The surface this binder covers is a patch of strands and adjoining loops, part hydrophobic and part charged, on a MoaD family protein from Archaeoglobi. The binder is a nanobody of 122 residues. All the structures and binding effects here are computed predictions, and none has been measured.

The target sequence, possibly one domain of the protein, is: MPRVKIKLFANLREIAGVKEDFVEAETLEEALREIIKKYPALEEKIFPDGELNKSLNIMVNGIHSELQKELREGDEIAIFPPVAGG

The starting nanobody is: QVQLVESGGGVVQAGGSLRLSCAASGSTIVLYIMAWYRQAPGNVRRLVAAIMEDSGKTNYEDSVRGRFTISRDNAENTVSLQMNSLKPEDTAIYYCNVFYEYVGSTDIYRSWGQGTQVTVSS

Numbering runs sequentially along each chain, with no antibody scheme. At the start, the binder's CDR1 and CDR3 lie against the target's F9, M59, F80 and V83, with CDR3 extending along the loop at A84. CDR2 covers the target's N61 to I63 and reaches K7 and E76. Every mutation is in the binder, and each variant is built on and compared with the incumbent, the best design so far.

Does N59D disrupt the binder's association with the target? No, association is predicted to be greatly promoted. This CDR2 residue rests against the target's N61 and I63 both as asparagine and as aspartate, so the contacts do not explain the gain. The two side chains are nearly the same shape, which suggests that the new negative charge matters. The variant becomes the incumbent.

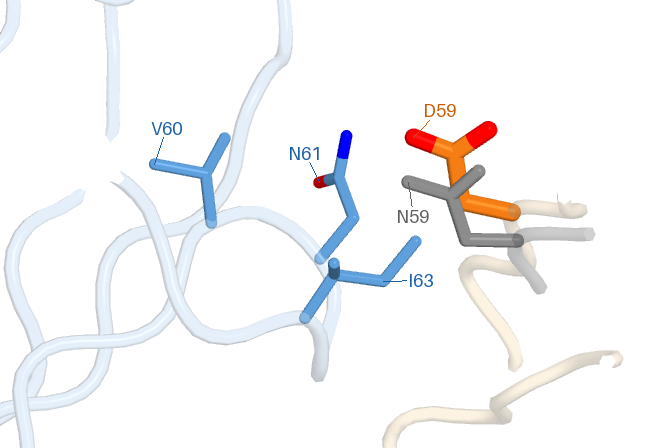
N59D beside the target's V60, N61 and I63, with the old side chain gray, the new one orange and target residues blue. Only one of the repeated predictions is pictured each time, with dashes for its possible hydrogen bonds; the description keeps to bonds found in a majority of the models.

Can you tell whether D59S/T106S damages the interface? Yes, binding likely suffers. Serine at 59 keeps the aspartate's neighbors and adds a hydrogen bond to the backbone of the target's N61, but gives up the charge. In CDR3, residue 106 only grazes the target's A10 and N11 either way, and loses a faint contact with E14. The missing charge is a plausible cause, though the pair cannot be separated.

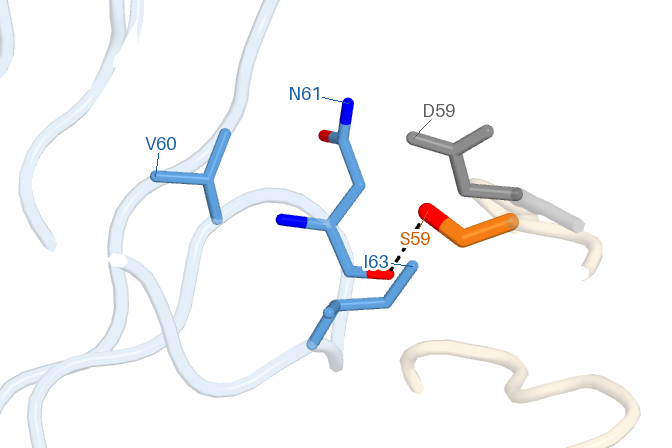
D59S with the target's V60, N61 and I63.

How would you rate I33F/S105G as a change to binding? Very harmful, most likely. In CDR1, I33 sits against the target's G62, whereas phenylalanine reaches F9, M59, A78 and F80. Residue 105 in CDR3 makes no lasting contact in either form. The added hydrophobic contact looks attractive and does not explain the loss. The ring may be too bulky, or glycine may loosen CDR3.

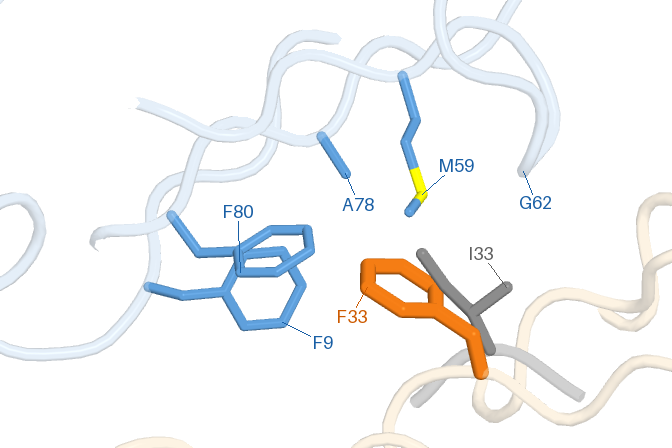
I33F among the target's F9, M59, G62, A78 and F80.

What is your best estimate: does K57H strengthen, weaken or preserve binding? It weakens it sharply, by this estimate. The CDR2 lysine lies along the target's N61 and E76. Histidine leaves E76 for D75 and hydrogen bonds to N61 and the G74 backbone. Elsewhere, the binder's M52 picks up E76 and its I108 loses A10. A short, mostly neutral ring probably suits this acidic edge less well than a long, positive side chain.

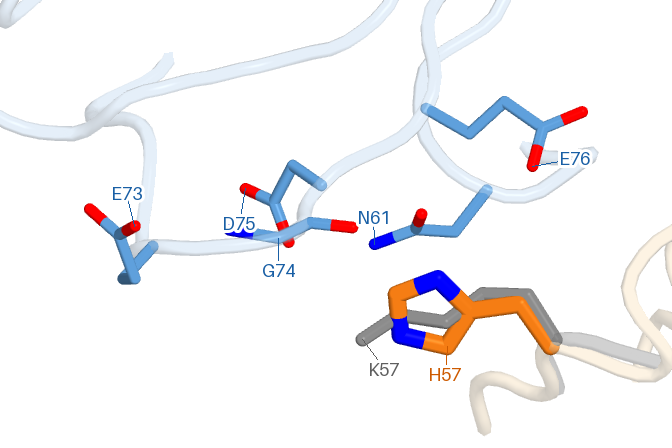
K57H with the target's N61 and E73 through E76.

Is the S55R/D107N variant worse at binding than the incumbent? Yes, it is predicted to be far worse. In CDR2, S55 hydrogen bonds to the target's E76, while arginine loses that bond and brings its positive charge near the target's K5. The salt bridge to the target's K7 also passes from the binder's D54 to E53. Residue 107 in CDR3 stays against A84, so the visible disturbance is around 55, although either mutation could contribute.

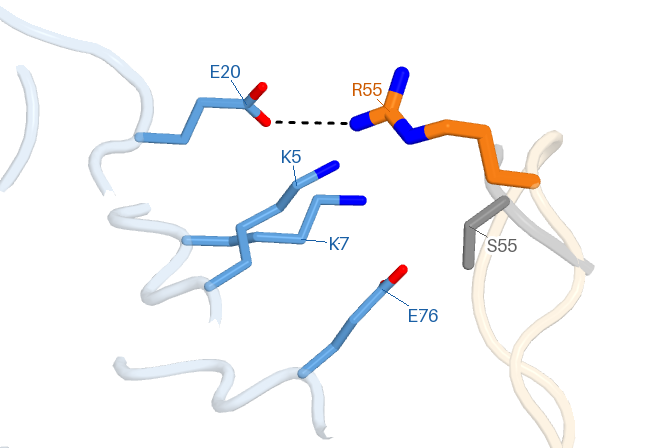
S55R with the target's K5, K7, E20 and E76.

Does I108M/R110W disrupt association? Yes, severely, in the prediction. In CDR3, I108 contacts the target's A10 and F80 and forms a backbone-to-backbone hydrogen bond with A84. Methionine trades all of that for F9. Tryptophan at 110 keeps the arginine's contact with the target's V83 and adds F80, but the binder's F99 leaves M59 and its D107 leaves A84. Together the mutations seem to unseat CDR3.

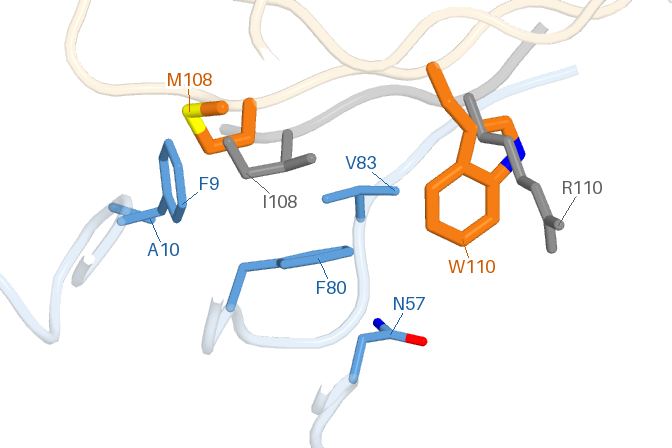
I108M/R110W with the target's F9, A10, N57, F80 and V83.

Would you say that D59N/E101S damages the interface? Yes, binding likely suffers badly. Residue 59 returns to asparagine, still against the target's N61 and I63. In CDR3, E101 has a salt bridge with the target's R13, and serine makes no lasting contact. Undoing the earlier gain at 59 could account for the loss, so this variant cannot tell us what the salt bridge is worth.

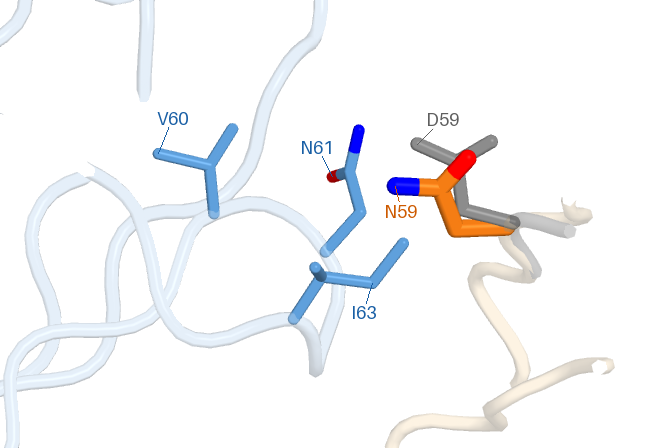
D59N with the target's V60, N61 and I63.

How does F99S/R110K rate as a modification? Most likely it is very harmful. In the incumbent's CDR3, F99 covers the target's M59, F80 and V83, and R110 also leans on V83. The variant cannot be placed reliably on the target, so there are no new contacts to read. Replacing an aromatic ring with a small hydroxyl group plausibly strips the hydrophobic patch of its partner, though the lysine may share the blame.

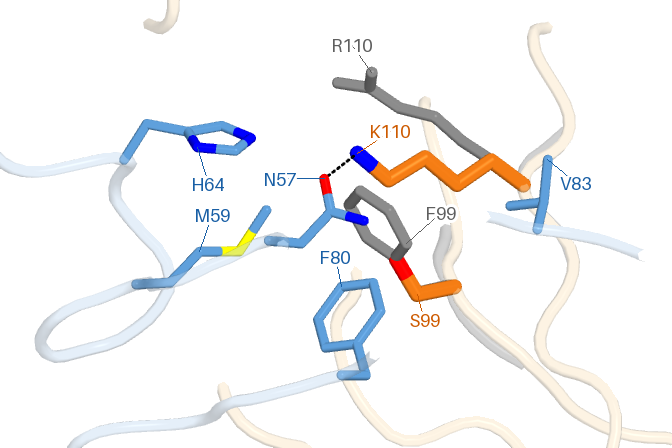
F99S/R110K with the target's N57, M59, H64, F80 and V83.

Would you expect A50N/R110K to strengthen, weaken or preserve binding? It is estimated to weaken it greatly. A50 in CDR2 sits against the target's G62. Asparagine stays there and hydrogen bonds to the N61 and G62 backbone, while lysine at 110 keeps the contact with V83. Around them, the binder's S55 and K57 lose E76, its D59 loses N61, and its Y32 gains K7, E76 and A78. The larger residue at 50 may be levering CDR2 out of place.

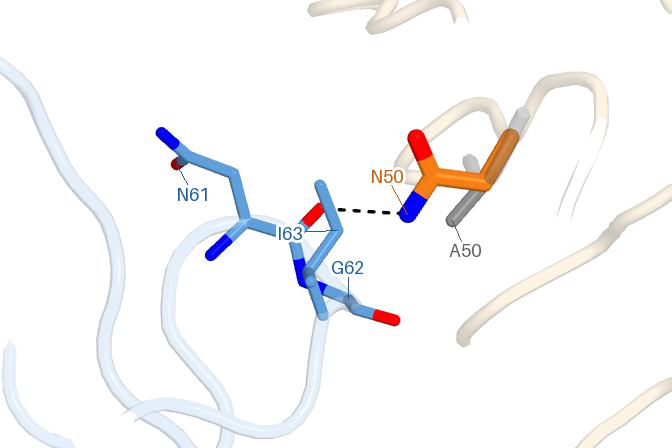
A50N with the target's N61, G62 and I63.

Does the D59F variant bind worse than the incumbent? Yes, far worse, as modelled. Phenylalanine keeps the aspartate's contact with the target's I63 but loses N61. The binder's A50 also comes off G62, while its K57 gains a hydrogen bond to the G74 backbone. A neighboring isoleucine might seem to invite a hydrophobic partner, yet this position appears to prefer something small and acidic.

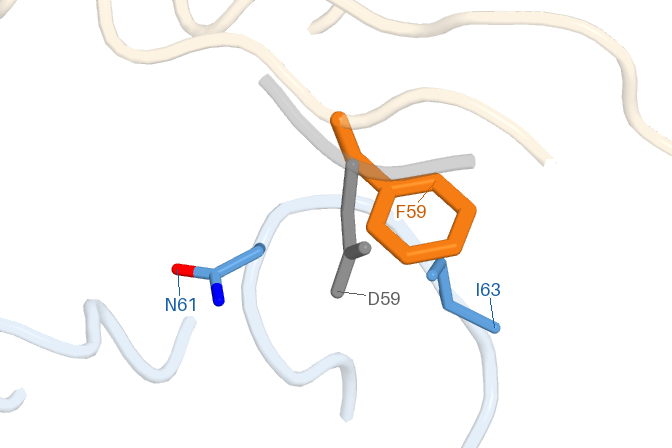
D59F with the target's N61 and I63.

Is association disrupted by Y109A? Yes, it is predicted to be. The CDR3 tyrosine rests on the target's A84, whereas alanine merely brushes V83. Its neighbors suffer too: the binder's D107 loses A84, and I108 loses both A10 and its backbone hydrogen bond with A84. This single mutation suggests that the tyrosine helps hold that whole stretch of CDR3 against the target's loop.

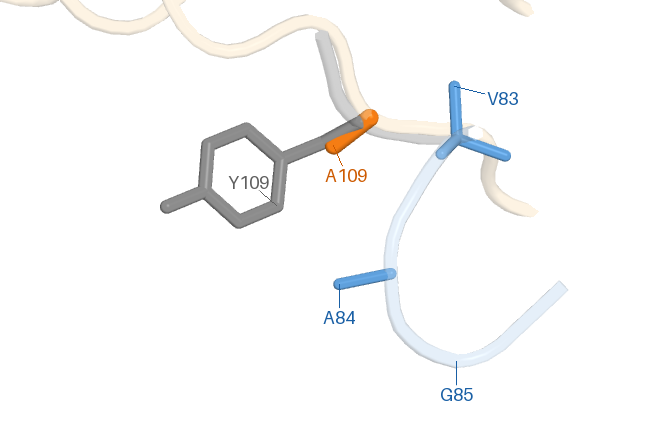
Y109A with the target's V83, A84 and G85.

Can you tell whether F99W/R110M damages the interface? No, it likely benefits binding. Tryptophan keeps the phenylalanine's contacts with the target's M59, F80 and V83 and extends to N57. Methionine at 110 has only a glancing contact with V83, where arginine sat firmly, and the binder's I108 loses A10. A broader ring over the hydrophobic patch is an appealing explanation, but neither mutation is tested alone. Both pass into the new incumbent.

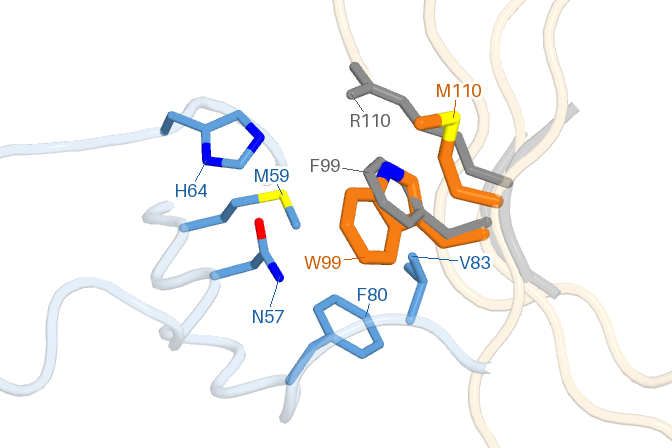
F99W/R110M with the target's N57, M59, H64, F80 and V83.

How would you rate S55D/T106D? Very harmful, most likely. Aspartate at 55 replaces the serine's hydrogen bond to the target's E76 with a negative charge near that glutamate. Aspartate at 106 turns light contact with the target's A10 and E14 into a second meeting of like charges, at E14. The binder's E101 also loses its salt bridge with R13. Repulsion at either site could explain the result.

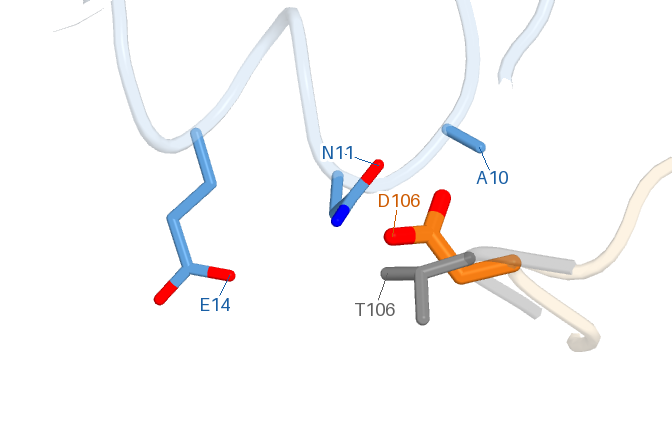
T106D with the target's A10, N11 and E14.

By your best estimate, does I33L/Y109H strengthen, weaken or preserve binding? The estimate is that it weakens it greatly. Leucine at 33 keeps the isoleucine's contacts, now the target's G62 and F80, and adds M59. Histidine at 109 gives up A84 and only skims V83, much as alanine did. The binder's D59 also loses a salt bridge that it makes with the target's R72 in this incumbent, a pairing that may explain the earlier preference for aspartate. Removing the tyrosine probably contributes, though the leucine is not cleared.

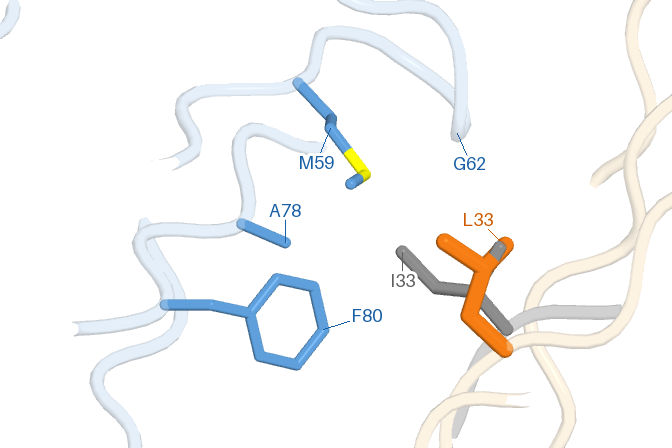
I33L with the target's M59, G62, A78 and F80.

Is the D107S/I108L variant a worse binder than the incumbent? Yes, the prediction is worse. Leucine at 108 reproduces the isoleucine's contacts with the target's F80, P81 and V83, along with the backbone hydrogen bond to A84. Serine at 107 scarcely reaches A84, on which the aspartate rests. That weakened contact is the visible change, but the different branching of leucine could also matter.

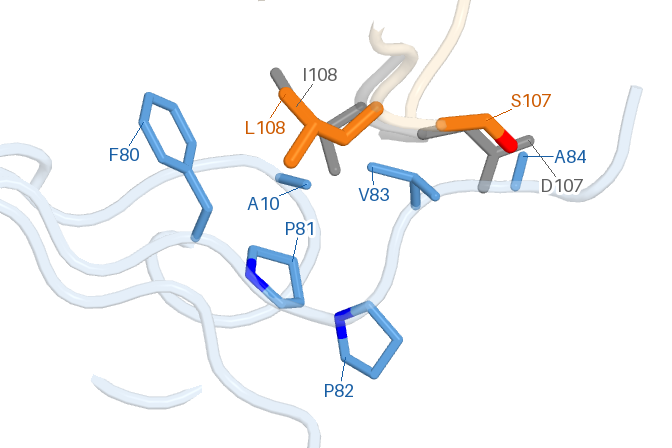
D107S/I108L with the target's A10 and F80 through A84.

Does T58S/E101S disrupt association? No, association is predicted to be promoted. Residue 58 in CDR2 has no lasting target contact before or after. Serine at 101 gives up the salt bridge with the target's R13, and the binder's D59 loses N61, so the contacts do not explain the gain. The salt bridge does appear dispensable here, which points toward D59N as the trouble in the earlier D59N/E101S variant. Both serines join the incumbent.

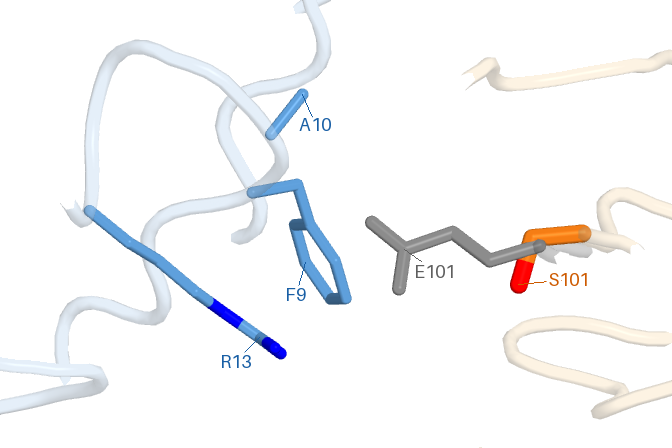
E101S with the target's F9, A10 and R13.

Would you say that K57A/D59N damages the interface? Yes, binding likely suffers heavily. Alanine at 57 hardly reaches the target's E76, where lysine lies against both E76 and N61. Asparagine at 59 stays on the target's I63 but loses the salt bridge with R72. CDR2 thus gives up two charges that each complement the nearby surface, and either loss could be costly.

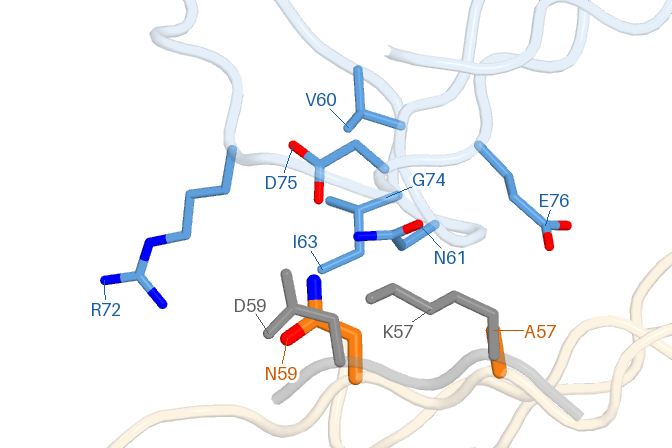
K57A/D59N with the target's V60, N61, I63, R72, G74, D75 and E76.

How does K57H rate on the present incumbent? Very harmful, most likely. This time histidine stays against the target's E76 and hydrogen bonds to it, but loses the lysine's contact with N61. Histidine has now fared poorly in two backgrounds, with different hydrogen bonds in each. That supports the inference that lysine's charge and reach are what count.

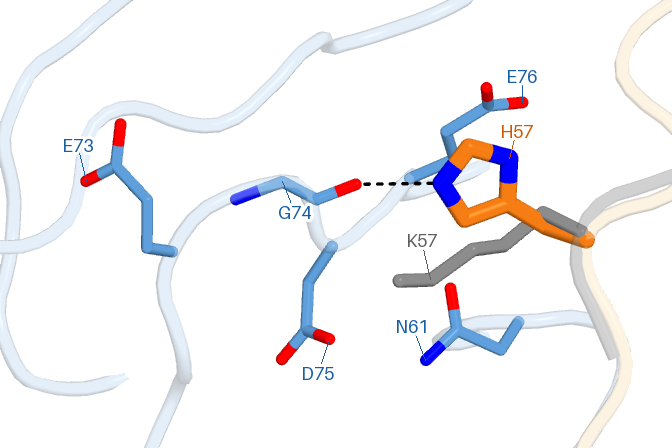
K57H on the present incumbent, with the target's N61 and E73 through E76.

Would you expect S55N/D59W to strengthen, weaken or preserve binding? It weakens it greatly, by this estimate. Asparagine at 55 loses the hydrogen bond to the target's E76. Tryptophan at 59 touches the target's N61 in place of I63 and forfeits the R72 salt bridge. The binder's I33 comes off M59 and G62, and its A50 off G62. New contacts link the binder's E53, K57 and T106 to the target's R13, G74 and N11, respectively. The binder seems to shift, perhaps to accommodate the large ring.

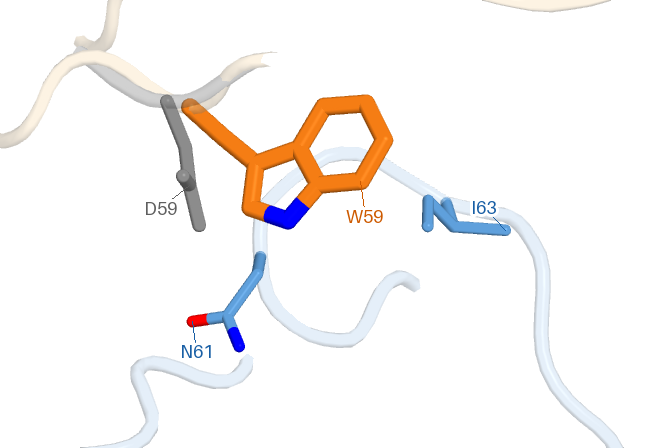
D59W with the target's N61 and I63, with the old binder laid onto the new pose.

The best design overall carries T58S/N59D/F99W/E101S/R110M. It is predicted to bind far better than the starting nanobody, and its interface is modelled with confidence.

Its sequence is: QVQLVESGGGVVQAGGSLRLSCAASGSTIVLYIMAWYRQAPGNVRRLVAAIMEDSGKSDYEDSVRGRFTISRDNAENTVSLQMNSLKPEDTAIYYCNVWYSYVGSTDIYMSWGQGTQVTVSS

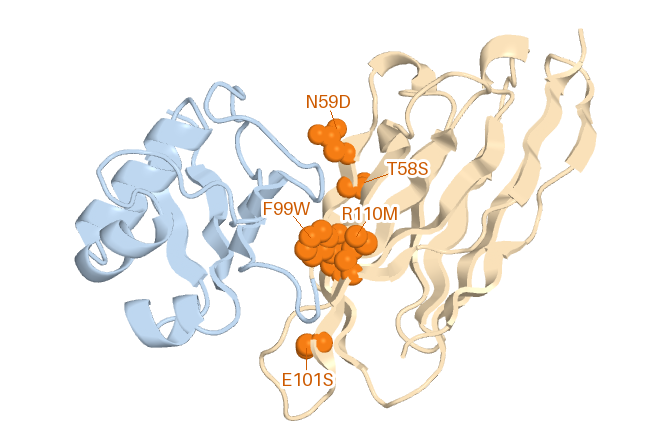
The whole final complex, with the target pale blue, the binder pale orange and the side chains that differ from the start as orange spheres.

What, then, does this target want from a binder? The predictions favor a large aromatic residue at binder position 99 over the target's M59, F80 and V83, with the binder's Y32, I33 and I108 completing the hydrophobic cover around F9 and F80. They favor keeping D107, I108 and Y109 along the target's A84 loop, where the tyrosine appears to support a backbone hydrogen bond.

In CDR2, they favor aspartate at 59 near the target's I63 and R72, the one mutation that gives a large predicted gain by itself. They also favor lysine at 57 and, on evidence from paired mutations only, serine at 55 beside the target's E76 and alanine at 50 against G62. The salt bridge to the target's R13 appears optional.

The changes to avoid, by these predictions, are neutral or bulky residues at 59, histidine at 57, loss of the tyrosine at 109, and probably a small polar residue at 99 or like charges near the target's K5, E14 and E76. An added hydrogen bond or hydrophobic contact is no assurance of better predicted binding, especially when neighboring residues lose their own contacts.